Researcher: The target is homogentisate 1,2-dioxygenase from Alphaproteobacteria: MLLAALLLAQTAPCTAMDANLPAPLAGWTSSAPHPGLMLGHATTLDISGYAAMSRTDFTVTEAGMYGVALDQGGWIDVAPKGRASLTSVGHGHGPECSTIRKIVRFALKPGVYTLTLSKLTKAPRVMLIRDGG

The starting antibody Fv, numbered sequentially along each chain, is: VH: QVQLVQSGAEVKKPGASVKVSCKASGYTFTLFEIHWVRQAPGQGLEWMGYIDPFLGYTKYAQNFQDRVTMTRDTSISTAYMELSRLRSDDTAVYYCARKILSNGDADYFAYWGQGTTVTVSS VL: DIVMSQSPSSLSASVGDRVTITCKSSQSLYDSEADKDALAWYQQKPGKSPKLLIYWADKLESGVPDRFSGSGSGTDFTLTISSLQPEDFATYYCQQALSGYTFGQGTKLEIK

Modeller: All structures and binding outcomes here are computer predictions rather than measurements.

Researcher: What does heavy F54->H do in CDR-H2?

Modeller: It is expected to hurt, so the start remains our reference. Phenylalanine rests against target P24, D131 and G132. Histidine hydrogen-bonds to D131 and the G132 backbone but leaves P24, and some contacts elsewhere disappear. The polar bonds may not repay the lost packing.

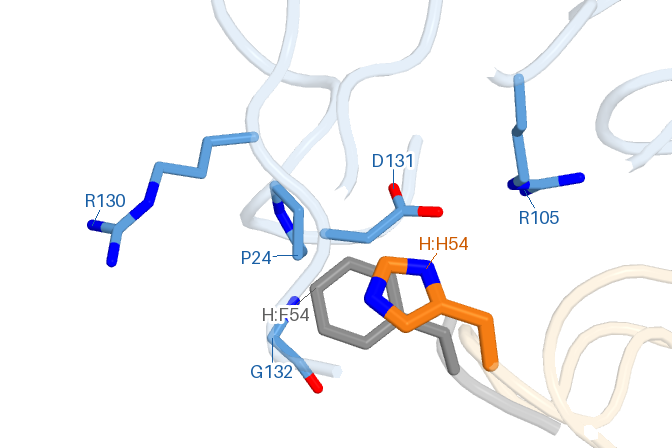
Heavy F54->H near target P24, D131 and G132, with the old side chain gray, the new one orange and target residues blue. Dashes in these pictures mark polar contacts in a single prediction; only those that persist from model to model count as bonds in the text.

Researcher: And heavy T30->L and L31->Y with light S32->G?

Modeller: That design comes out behind in the prediction. In CDR-H1, tyrosine keeps leucine's contacts with target M65 and V89 but loses R105 and the backbone hydrogen bond to H91. Heavy L30 finds no stable partner, and light G32 drops serine's bond to target K119. Any of these could contribute.

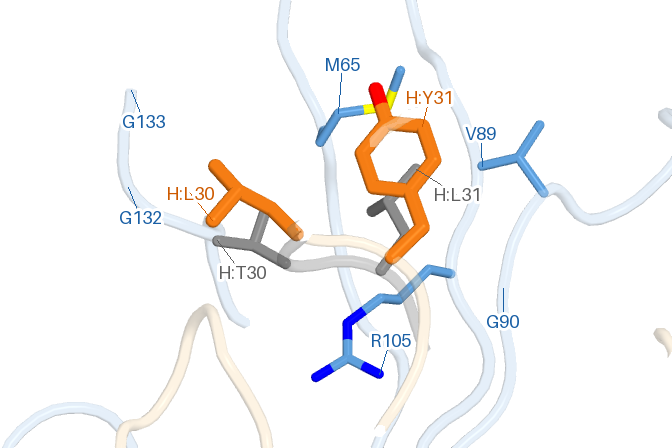
Heavy L31->Y and T30->L near target M65, V89 and R105.

Researcher: How about heavy D52->N, S102->A and Y108->F?

Modeller: The modelled interface improves, making this the reference. Heavy position 52 gives up its salt bridge to target R105, which now meets the heavy F54 ring and T30 backbone. Neither heavy A102 nor F108 holds a lasting contact. The rearrangement around the arginine may be favorable, but no single substitution can take the credit.

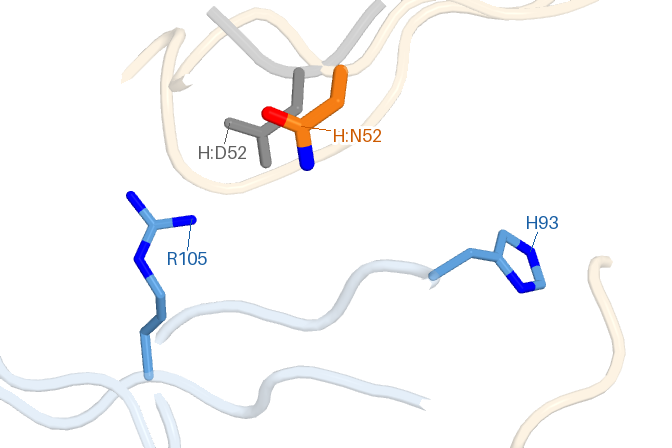
Heavy D52->N beside target H93 and R105.

Researcher: What happens with heavy D105->T in CDR-H3?

Modeller: Predicted binding is about the same, and the reference stays. Aspartate forms salt bridges with target R101 and K102, whereas threonine simply lies against K102. The charge seems to bring little net benefit.

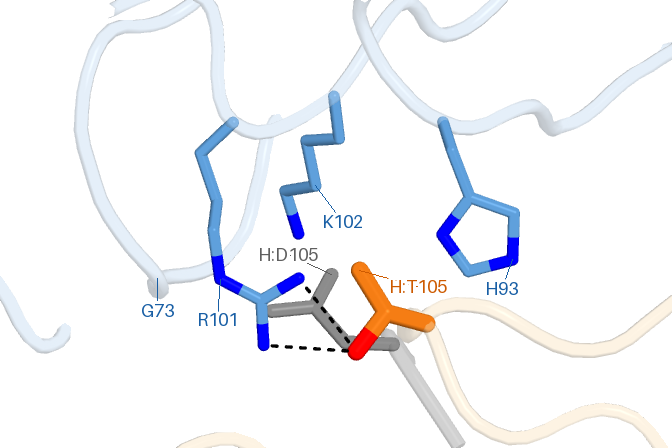
Heavy D105->T near target R101 and K102.

Researcher: And heavy N103->Q, in the same loop?

Modeller: It is predicted to boost binding and joins the reference. Asparagine contacts only target W75. Glutamine, one carbon longer, also reaches I76 and V104 and hydrogen-bonds to the I76 backbone, while its own backbone bonds to H91. Heavy L101 gains target V89, and heavy D105 loses its bridge to target K102. The benefit could reflect either the added reach or the loop settling differently.

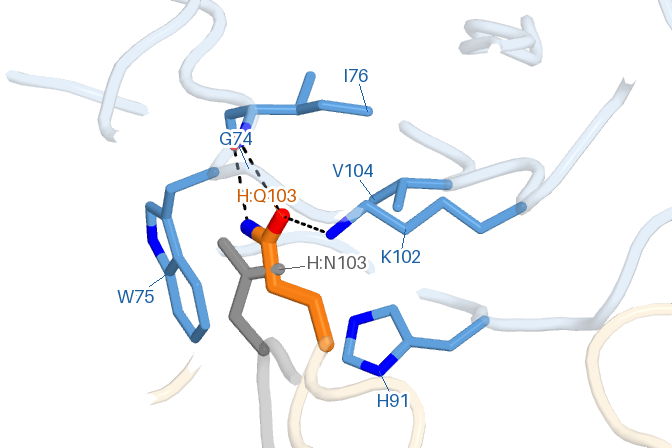
Heavy N103->Q among target W75, I76, H91 and V104.

Researcher: What of heavy L31->G, L55->F and Y57->W?

Modeller: This design is predicted to bind worse. Glycine retains the backbone bond to target H91 but has no side chain to cover M65, V89 and R105. In CDR-H2, phenylalanine trades target P22 for I103, while tryptophan gains P22 and L25 but loses tyrosine's bond to the H93 backbone. The larger rings apparently cannot offset the combined losses.

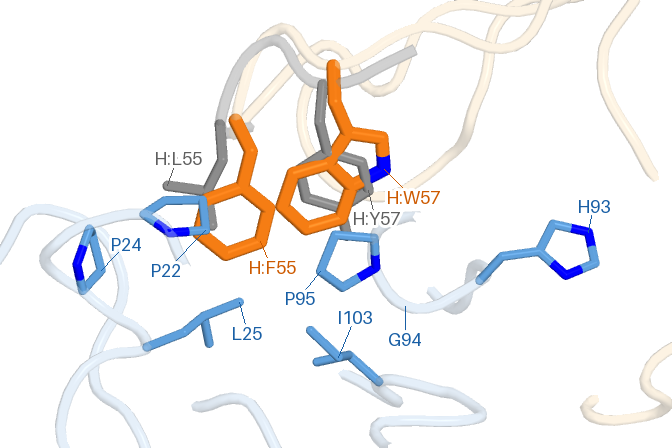
Heavy Y57->W and L55->F near target P22, L25, H93 and I103.

Researcher: Does heavy D105->Q change anything?

Modeller: The prediction is roughly level, so aspartate stays. Glutamine gives up the salt bridge to target R101, remains against that residue and hydrogen-bonds to H93. Like threonine, it suggests that a neutral polar side chain suffices here.

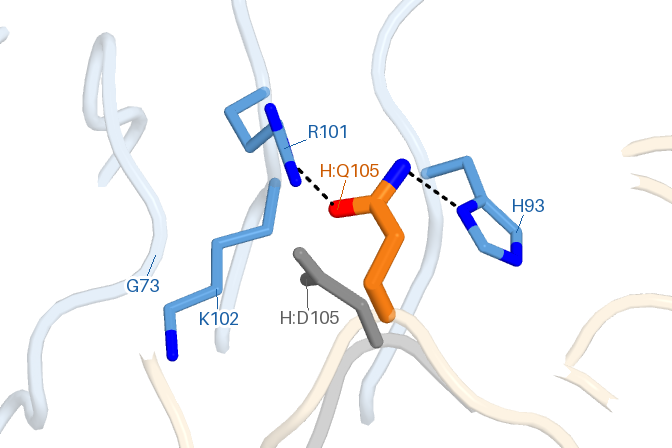
Heavy D105->Q beside target H93 and R101.

Researcher: How does the design with heavy E33->D, L101->N and Q103->N fare?

Modeller: The modelled interface deteriorates. In CDR-H1, glutamate lies along target G92 and H93 and bonds to the H93 backbone, but the shorter aspartate only grazes them. Heavy N101 loses leucine's contact with target V89, and heavy N103 keeps the bond to target I76 but loses V104. Reduced reach is a plausible cause, though the effects cannot be separated.

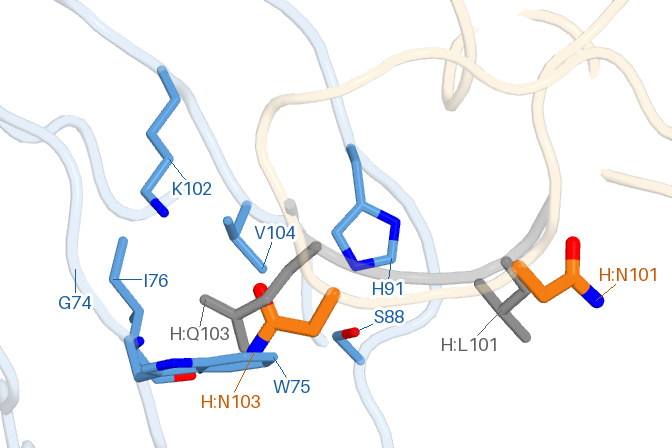
Heavy Q103->N and L101->N near target W75, I76 and H91.

Researcher: And heavy F54->Y, K59->M and Q103->E?

Modeller: Together they are predicted to diminish binding. Tyrosine adds a hydrogen bond to target D131 but loses I129. Methionine still touches target E96 without lysine's salt bridge, and glutamate retains only W75 among glutamine's partners. The cost may be spread over all three sites.

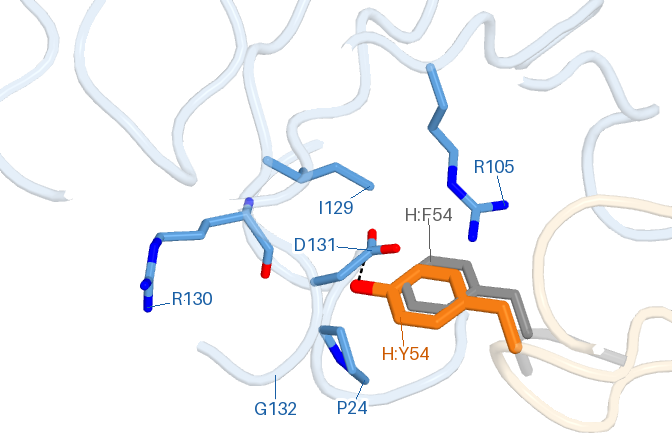
Heavy F54->Y near target R105, I129 and D131.

Researcher: What about heavy Q103->S alone?

Modeller: It comes out about even in the prediction, and glutamine stays. Serine keeps none of glutamine's stable contacts, while heavy D105 picks up a hydrogen bond to target H91 and a salt bridge to K102. That may compensate, but contacts alone do not explain why serine matches glutamine when asparagine falls short.

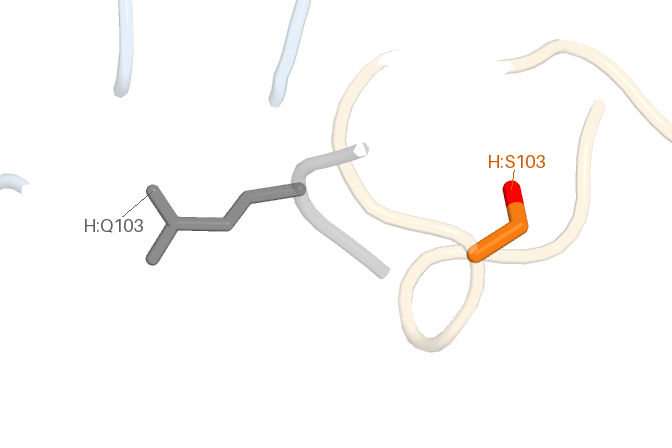
Heavy Q103->S, with the old binder laid onto the new pose and no target residue close enough to draw.

Researcher: And its neighbor, heavy G104->S?

Modeller: This design comes out ahead in the prediction and becomes the reference. Glycine merely brushes target W75, whereas serine bonds through its backbone to H91. Light E33 also gains a backbone bond to target K119, although heavy F32 leaves target V89. Since serine is less flexible than glycine, it may steady a useful loop shape.

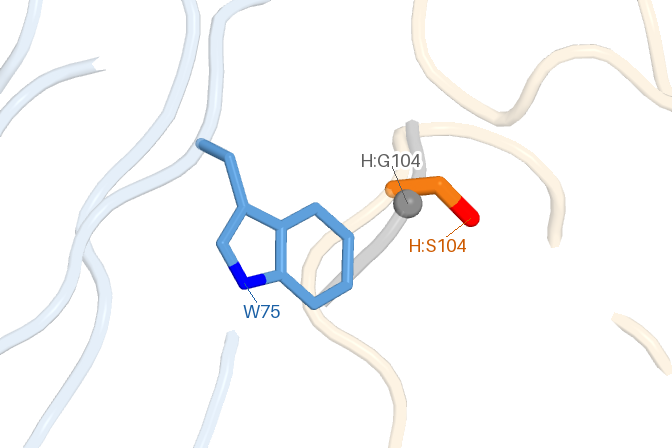
Heavy G104->S beside target W75.

Researcher: What does heavy Y50->N do in CDR-H2?

Modeller: Expected binding hardly moves, so tyrosine stays. Its ring leans on target H93, which asparagine scarcely reaches. Gains elsewhere, including heavy F32 against target V89 and heavy Y57 against target P22, may balance the loss.

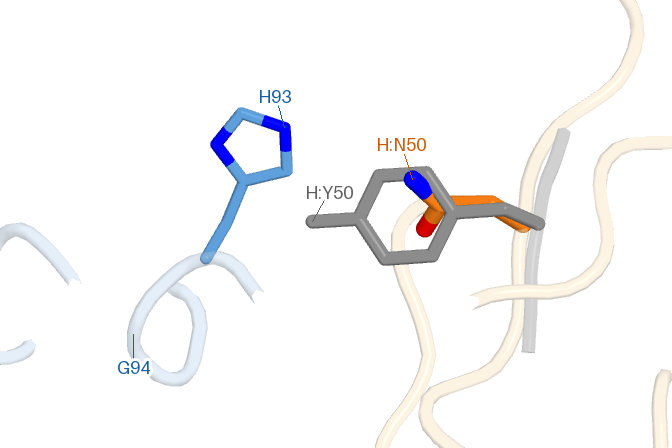
Heavy Y50->N near target H93 and G94.

Researcher: And heavy E33->L?

Modeller: It is predicted to bind far worse. Leucine still sits against target G92 and H93, but its nonpolar side chain cannot hydrogen-bond to the H93 backbone. A few other contacts go too, including light E33's bond to target K119. Together with the aspartate design, this suggests the position needs both length and a hydrogen-bond acceptor.

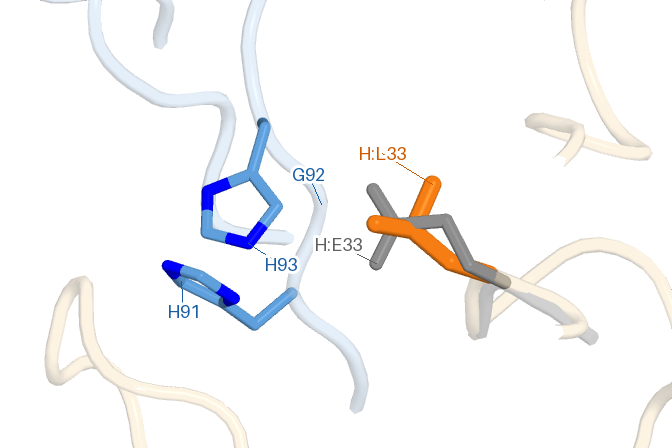
Heavy E33->L beside target H91, G92 and H93.

Researcher: How about heavy L31->H?

Modeller: The modelled interface is about as good, leaving the reference unchanged. Histidine preserves leucine's contacts with target M65 and R105 and the backbone bond to H91. It exchanges packing against V89 for a bond to that residue's backbone and adds another to D131, while heavy T30 and L101 each lose a contact. These trades appear to cancel.

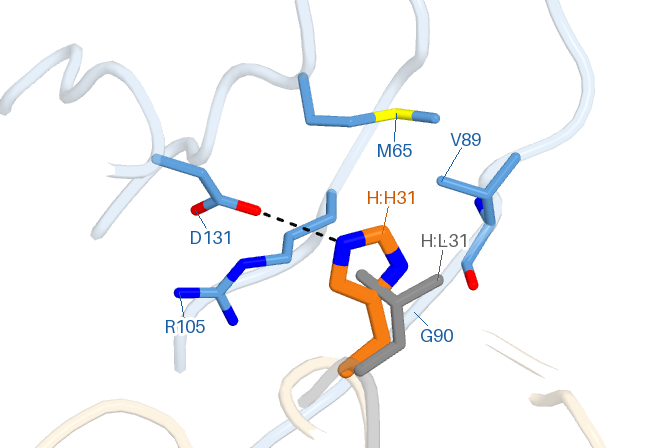
Heavy L31->H among target M65, V89, R105 and D131.

Researcher: Which design is best overall?

Modeller: The one carrying heavy D52->N, S102->A, N103->Q, G104->S and Y108->F. It is predicted to bind far better than the start, with a confidently modelled interface: VH: QVQLVQSGAEVKKPGASVKVSCKASGYTFTLFEIHWVRQAPGQGLEWMGYINPFLGYTKYAQNFQDRVTMTRDTSISTAYMELSRLRSDDTAVYYCARKILAQSDADFFAYWGQGTTVTVSS VL: DIVMSQSPSSLSASVGDRVTITCKSSQSLYDSEADKDALAWYQQKPGKSPKLLIYWADKLESGVPDRFSGSGSGTDFTLTISSLQPEDFATYYCQQALSGYTFGQGTKLEIK

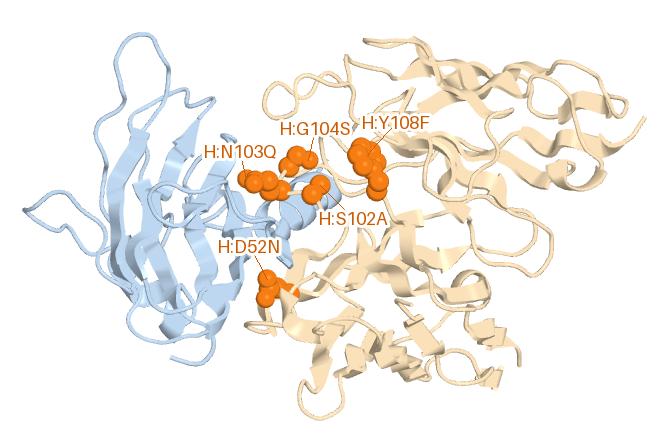
The final complex, with the target pale blue, the binder pale orange and side chains that differ from the start as orange spheres.

Researcher: What does this target want from a binder?

Modeller: The predictions favor hydrogen bonds along the target strand from V89 to H93, flanked by packing. The clearest preference is glutamate at heavy 33, reaching the target H93 backbone. Heavy Y57, K99 and D107 and light Y101 also bond to this strand, though none is varied alone.

Heavy 31 accepts leucine or histidine, both touching target M65 and R105. Heavy 54 favors phenylalanine, which lies against target R105, I129 and D131, while heavy L55 covers target P22, P24 and L25. In CDR-H3, the predictions prefer serine to glycine at 104, and glutamine to asparagine at 103, where serine also serves. Heavy 50 tolerates asparagine, and heavy 105 needs no charge. Heavy N52, A102 and F108 are supported only as a group.

The predictions argue most strongly against leucine at heavy 33, and also against histidine at heavy 54. Aspartate at heavy 33 and glycine or tyrosine at heavy 31 look unfavorable too, though that evidence comes only from combined substitutions.